Engineer: The target is a pentapeptide repeat-containing protein from Limosilactobacillus: MQTEFSRKVVLSVVKTYEDQEFNQVTQGATELSDLKFVDCQFNNCRFEDLTLTNVQFQECSFSHCTIANVTTTFSAGRNLQFEQCNLIGISWGELVIDKYSLVIDRLTNSLLKYNNFIGMELPNFSFTTNEILNSNFEDCNLQKAQFNGCELADTQFISDDLRRADFTAAHNYFVDLQTSRIEKASFSFPDVMGLLESLDIKIKADCKI

The starting design is a 67-residue minibinder: DTPEDRELRADLRFWQRIYRRGVARLANATDPEHSAFLARLVRALERQGAVLRAKMRRHRREKARAQ

Folding the sequences together gives this model.
Amino acid sequence: MQTEFSRKVVLSVVKTYEDQEFNQVTQGATELSDLKFVDCQFNNCRFEDLTLTNVQFQECSFSHCTIANVTTTFSAGRNLQFEQCNLIGISWGELVIDKYSLVIDRLTNSLLKYNNFIGMELPNFSFTTNEILNSNFEDCNLQKAQFNGCELADTQFISDDLRRADFTAAHNYFVDLQTSRIEKASFSFPDVMGLLESLDIKIKADCKI
Amino acid sequence: DTPEDRELRADLRFWQRIYRRGVARLANATDPEHSAFLARLVRALERQGAVLRAKMRRHRREKARAQ
Repeated sequence: MQTEFSRKVVLSVVKTYEDQEFNQVTQGATELSDLKFVDCQFNNCRFEDLTLTNVQFQECSFSHCTIANVTTTFSAGRNLQFEQCNLIGISWGELVIDKYSLVIDRLTNSLLKYNNFIGMELPNFSFTTNEILNSNFEDCNLQKAQFNGCELADTQFISDDLRRADFTAAHNYFVDLQTSRIEKASFSFPDVMGLLESLDIKIKADCKI
Repeated sequence: DTPEDRELRADLRFWQRIYRRGVARLANATDPEHSAFLARLVRALERQGAVLRAKMRRHRREKARAQ
């Protein structure tokens, strides 16, 4: 039987879990409040359609988890790690405490879909090894960020600082060149030609091919 | 009904849940700074939905042409 940690929460008192390992937990379609997780590991868990109020995650790792349509109010995340996860419909900006702390420390081998990174500081961050689909990066500091080899279908970069970012071998990105900075960013041919899509120009076949 | 048809419909249903939740959260927000953030999030969700609907229209056109 899977453990349901939410059933033991006292809503008027913050319940703290430290150095705990949560395996194969399934929790969905409910509200969880007043929880703090420190140095916890989540393995093979499924968290879907949750509302989190006053929930904090510090130094937590998620492996082989599905996290979908989880929203947060008065909640925060710091130094989180994700490996081999499905992250769907997440708004990362809601977990930011201040501009000097990192919400995400590492993100590898994961699928992101309908994710929103709004107003985040992510300089030098590596997004390599991930698929990031139909997601949004808006008003982000992404200087020197690494998107090498990423599948970025339907993902948009708008009003971002992408100076020196690395998109070599990345595919299907959309970068709004009128609002984003790309000086010294790296791209690969032929995918770099997709940058022209934001310029509202007509590109015609030069000959019958 | 093809596998791609089922996938696109599942995506649409999931996006609709996320979008409705985002709109409801914006309508209930009381803090101005949080409300402004949620408004940006809702606009981003609308862009994501527009992309999905464009994919569905393209798929329907291709299916009709193949018949």

How does it sit?

Analyst: Every structure and outcome here is an in silico prediction from a model of the interface, not a measurement. Two binder helices lie across the target's strands. The first meets target residues including Asn69, Thr71 and Tyr114, while the second runs over the target's Ile118 and Asn136 toward Asp154. Each step mutates the best design so far, the parent sequence.

Engineer: What does R25Q do?

Analyst: Binder Arg25 rests on target Thr71, hydrogen-bonds to the Thr72 backbone and forms a salt bridge with Glu94. The variant ranks about level, so the parent sequence stays. Glutamine keeps only the Thr71 contact, suggesting that a long polar side chain can manage without the charge.

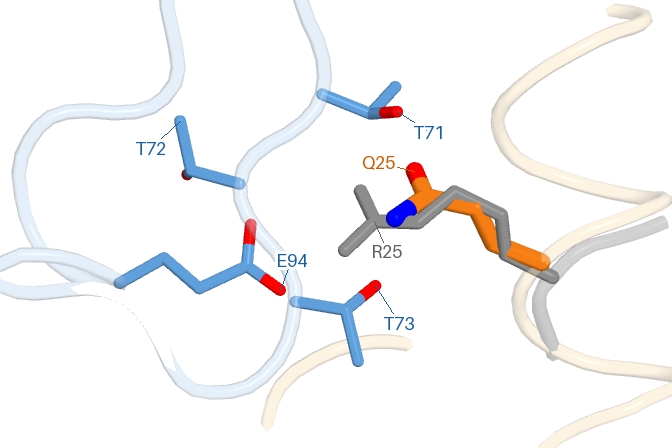
R25Q beside target Thr71, Thr72 and Glu94, with the old side chain gray, the new one orange and target residues blue. The close-ups each come from a single predicted structure, whose polar contacts are dashed; the description keeps to bonds found in a majority of the models.

Engineer: And R25L at the same position?

Analyst: This replaces the same arginine, with its links to target Thr71, Thr72 and Glu94. Predicted affinity decreases sharply, and the binder has no reliable placement. Since glutamine is tolerated, the likely trouble is a branched, nonpolar side chain among polar groups.

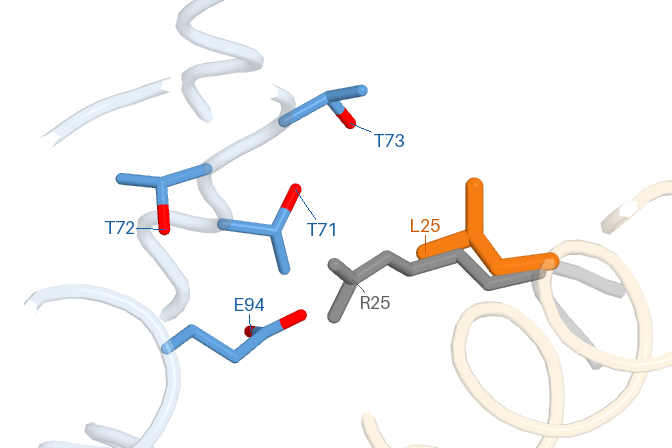
R25L overlaid on the parent's pose, near target Thr71, Thr72 and Glu94.

Engineer: How about F37Y with R47E?

Analyst: Binder Phe37 lies against target Gly93, Glu94 and Ile118. Binder Arg47 bonds to target Asn136, pairs with Glu138 and touches Ile158. Predicted binding is essentially unchanged, and neither mutation is kept. Tyrosine preserves the packing and adds hydrogen bonds to target Ser91 and the Gly93 backbone, while glutamate only grazes target Gln156. A gain may offset a loss, or both may matter little.

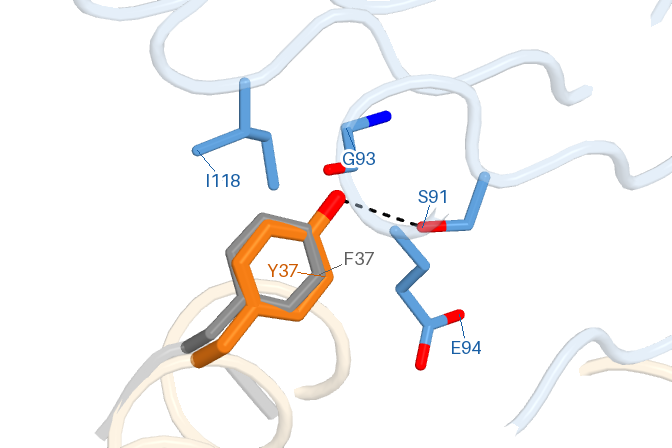
F37Y with target Ser91, Gly93, Glu94 and Ile118.

Engineer: What happens with D11H and A44L?

Analyst: Binder Asp11 forms a salt bridge with target Lys113, and binder Ala44 sits against target Asn136. This pair underperforms badly in silico, leaving no trustworthy pose. Histidine gives up the negative charge and leucine may crowd a close approach, but their effects cannot be separated.

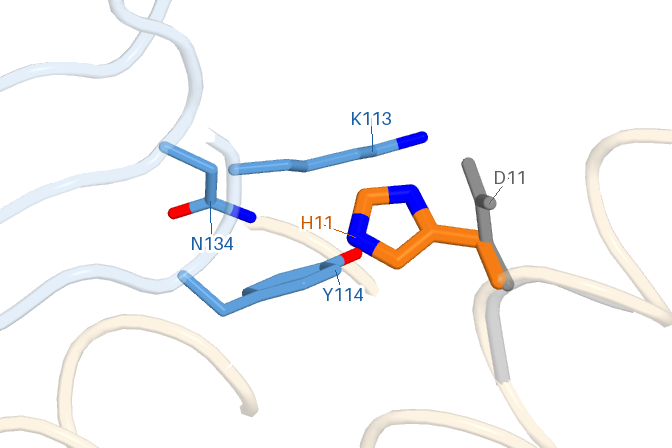
D11H overlaid on the parent's pose, near target Lys113, Tyr114 and Asn134.

Engineer: What about R17W?

Analyst: Binder Arg17 pairs with target Asp49. The tryptophan variant is a far poorer predicted binder, and its position on the target is uncertain. The bulky double ring may fit this polar edge badly, though there are no contacts to confirm that.

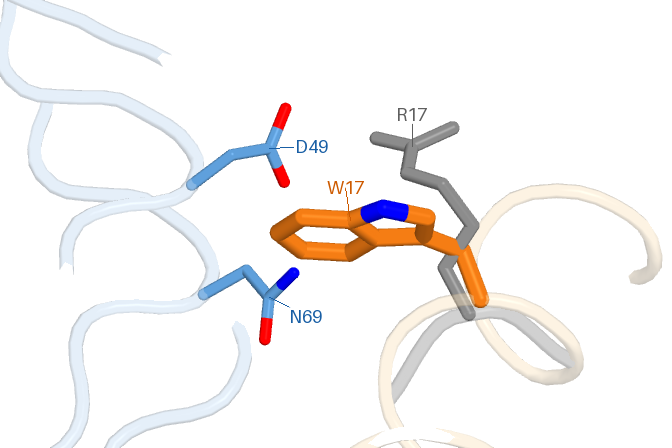
R17W overlaid on the parent's pose, near target Asp49 and Asn69.

Engineer: And I18A together with R21Y?

Analyst: Binder Ile18 touches target Asn69 and Tyr114. Binder Arg21 lies along target Thr71 and hydrogen-bonds to Thr51, Asn69 and the Leu50 backbone. The variant ranks far lower, with no dependable binding mode. Alanine probably sacrifices packing, and tyrosine can hardly reproduce arginine's spread of hydrogen bonds. Either could be responsible.

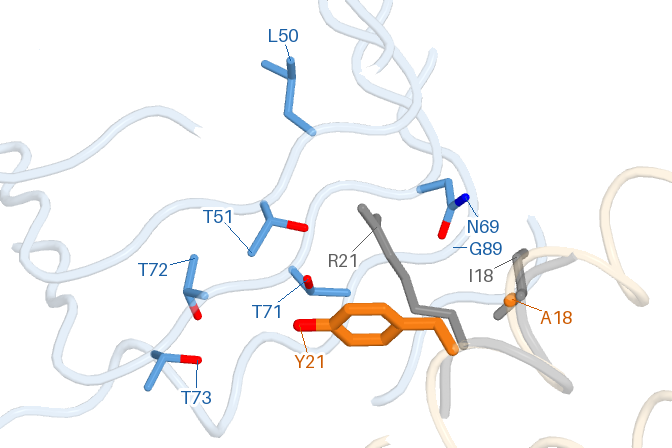
R21Y and I18A overlaid on the parent's pose, near target Leu50, Thr51, Asn69 and Thr71.

Engineer: How do F37L and L52Y fare?

Analyst: Binder Phe37 covers target Gly93, Glu94 and Ile118, whereas binder Leu52 only brushes target Tyr114 and Asn134. The design is predicted to bind much worse, and no pose is convincing. Losing a flat ring at 37 could loosen the packing, or adding one at 52 could cause crowding.

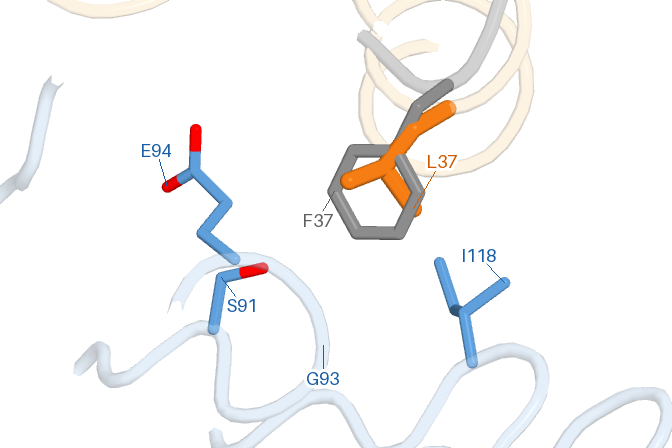
F37L overlaid on the parent's pose, near target Gly93, Glu94 and Ile118.

Engineer: What comes of R17A with H34I?

Analyst: Binder Arg17 has its salt bridge to target Asp49, and binder His34 scarcely reaches target Glu94. The variant outperforms in silico and becomes the parent sequence. Ala17 just skims target Asn69, while Ile34 packs against target Phe5 and Phe74. That hydrophobic contact is a plausible source of the gain, although neither mutation is tested alone. The Asp49 salt bridge appears dispensable.

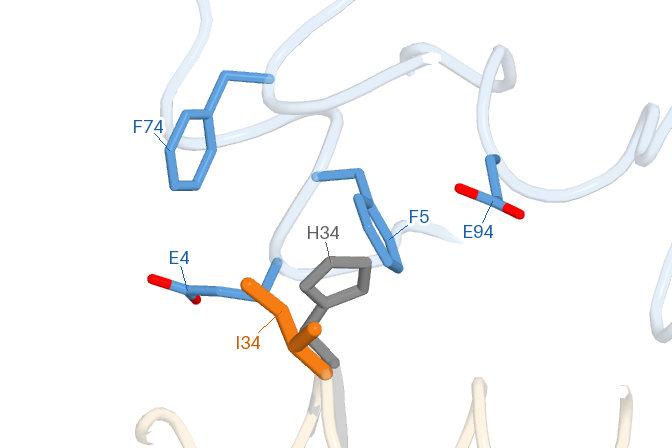
H34I with target Glu4, Phe5, Phe74 and Glu94.

Engineer: What does L45Q do to that parent?

Analyst: Binder Leu45 makes only glancing contact with target Asn116. Predicted affinity increases, and the mutation carries forward. Glutamine touches Asn116 just as lightly, but nearby binder Gln48 regains a hydrogen bond to the target's Asn115 backbone that the previous step lost. A polar neighbour may suit this asparagine-rich patch, though the direct contacts do not explain the gain.

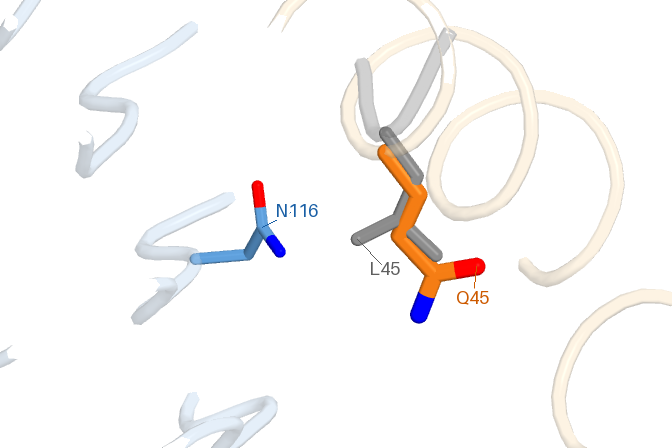
L45Q with target Asn116.

Engineer: How about R25S and V51N?

Analyst: Binder Arg25 still engages target Thr71, Thr72 and Glu94, and binder Val51 rests on target Asn134 and Asp154. The pair ranks lower and is dropped. Asparagine hydrogen-bonds to Asn134 and the Asp154 backbone, but serine hardly reaches target Thr71 and Thr73. Serine's short reach may cost more than the new bonds return, though asparagine could share the blame.

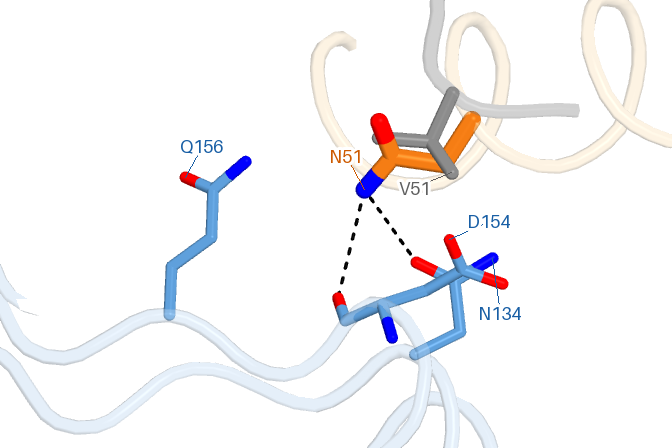
V51N with target Asn134, Asp154 and Gln156.

Engineer: And D11E with R25Y?

Analyst: Both binder residues form salt bridges, Asp11 to target Lys113 and Arg25 to target Glu94. Predicted affinity decreases steeply, and the binder cannot be placed with confidence. Glutamate keeps the charge but may overshoot its partner, while tyrosine puts a rigid ring in place of a flexible chain. This step cannot tell those causes apart.

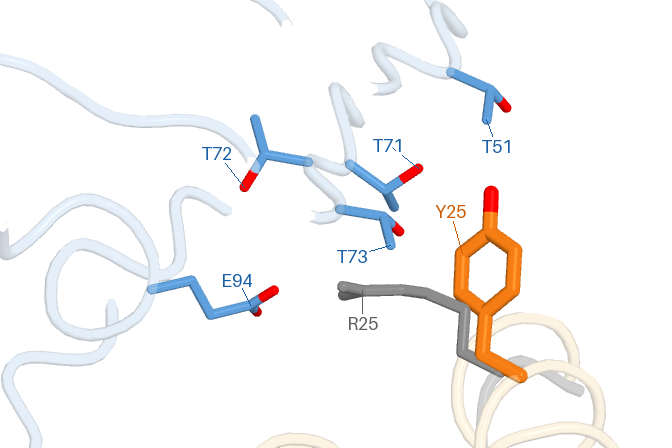
R25Y overlaid on the parent's pose, near target Thr71, Thr73 and Glu94.

Engineer: What about V51L alone?

Analyst: Binder Val51 contacts target Asn134 and Asp154. The ranking hardly moves, so valine stays. Leucine lies against target Asp154 and Gln156, while binder Gln48 loses some contact with Asn134. The larger side chain seems to trade one contact for another.

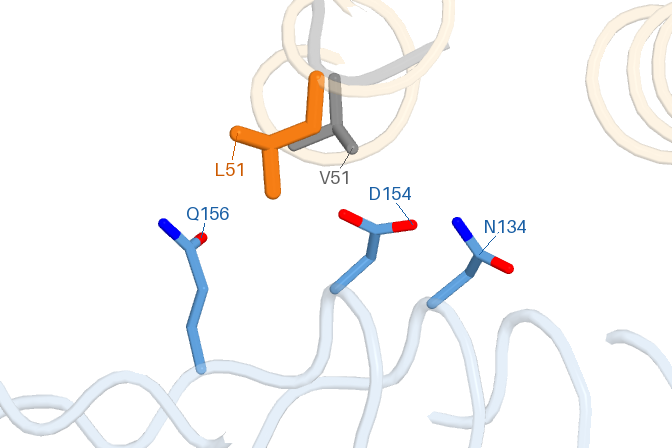
V51L with target Asn134, Asp154 and Gln156.

Engineer: What happens with F14L and R61E?

Analyst: In this parent, binder Phe14 leans on target Ile88 and Tyr114, and binder Arg61 has no consistent target partner. The result is a better predicted binder, and both mutations join the parent sequence. Leu14 keeps only the Ile88 contact, and Glu61 also lacks a steady partner, so the contacts leave the gain unexplained. An easier fit at 14 or the shift in overall charge might contribute.

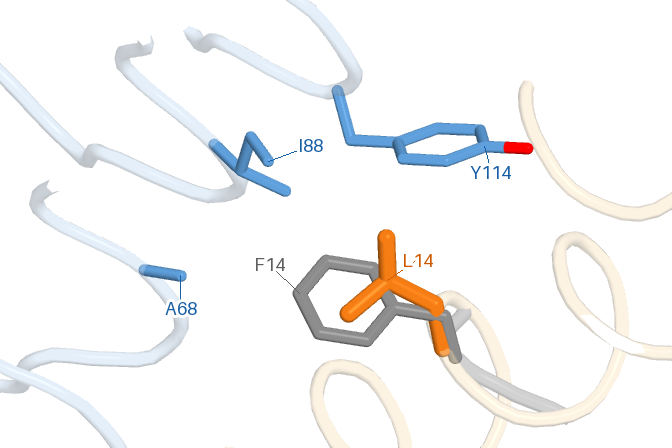
F14L with target Ala68, Ile88 and Tyr114.

Engineer: And R25Y paired with R40K?

Analyst: Binder Arg25 now hydrogen-bonds to target Thr73 as well as engaging Thr71, Thr72 and Glu94. Binder Arg40 bridges target Glu138 and Asp139. The variant is predicted to bind worse and is set aside. Tyrosine lies against target Thr71, Thr73 and Phe74 without arginine's polar bonds. Lysine touches target Ile118 and Glu138 but keeps a salt bridge only to Asp139. The added packing apparently fails to repay the polar losses at one or both sites.

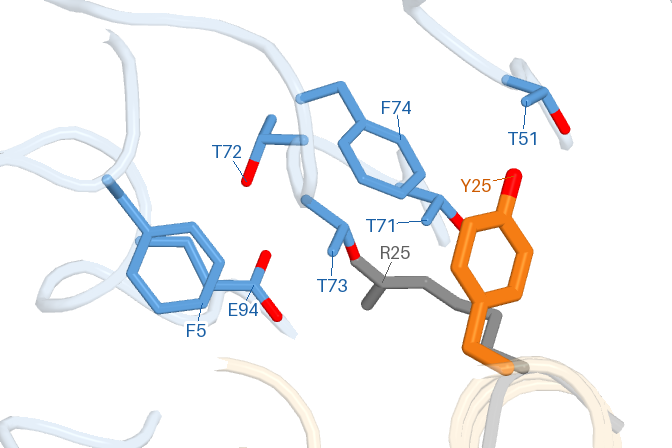
R25Y with target Thr71, Thr73, Phe74 and Glu94.

Engineer: How do A17F and E33R fare?

Analyst: Binder Ala17 grazes target Asn69, and binder Glu33 sits against the like-charged target Glu4. Predicted affinity holds about steady, so the parent sequence stands. Phenylalanine settles on target Asp49 and Asn69, while binder Ile18 and Arg21 lose some packing there. Arg33 removes the charge conflict but finds no lasting partner. These effects may cancel. A ring can evidently fit at 17, so tryptophan's result may reflect its greater size or its different parent.

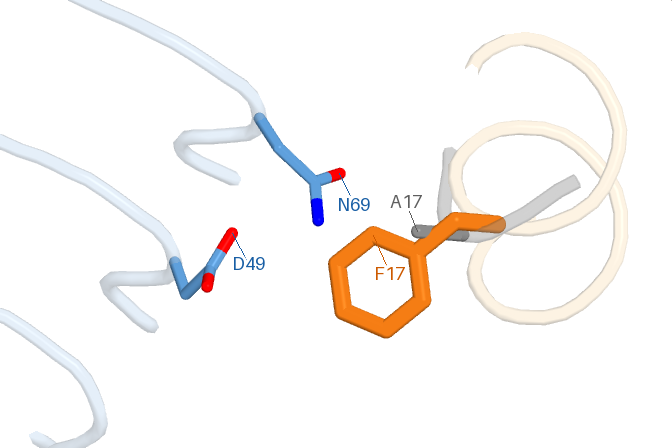
A17F with target Asp49 and Asn69.

Engineer: Which design comes out best overall?

Analyst: The one carrying F14L, R17A, H34I, L45Q and R61E, which ranks far higher than the start and has a confidently predicted interface: DTPEDRELRADLRLWQAIYRRGVARLANATDPEISAFLARLVRAQERQGAVLRAKMRRHREEKARAQ

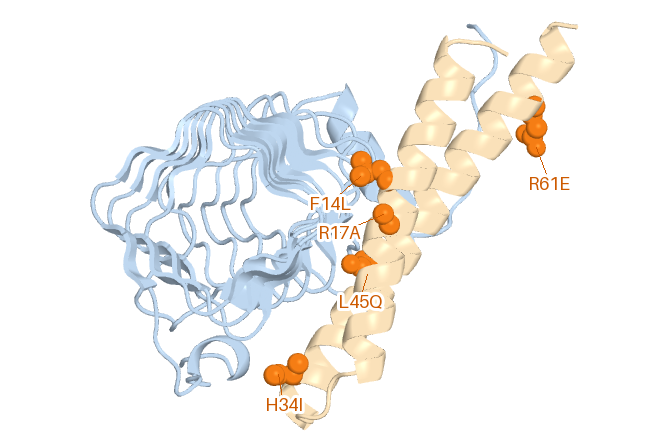
The final complex, with the target pale blue, the binder pale orange and side chains that differ from the start as orange spheres.

Engineer: So what does this target want from a binder?

Analyst: The predictions favor hydrophobic patches framed by polar side chains. On the binder's first helix, Leu14, Trp15 and Ile18 cover the area around target Ile88 and Tyr114. Binder Asp11 pairs with target Lys113, and binder Arg21 bonds to the threonine-rich strands. Position 25 appears to want length and polarity, as in arginine or glutamine, while 17 can be small.

On the second helix, the favored design sets Ile34 against target Phe5 and Phe74, with an aromatic ring at 37 and leucine at 41 over target Ile118. Binder Ala44, Gln45 and Gln48 face the target's asparagines. Binder Arg40, Arg47 and Lys55 meet the acidic patch of target Glu138, Asp139 and Asp154. The roles of binder Trp15, Leu41, Gln48 and Lys55 rest on modelled contacts alone.

The clearest things to avoid are leucine at 25 and tryptophan at 17. The predictions also disfavor serine or tyrosine at 25, replacing Asp11 or Arg21, shrinking 18 or 37, and enlarging 44 or 52, though that evidence comes only from paired mutations.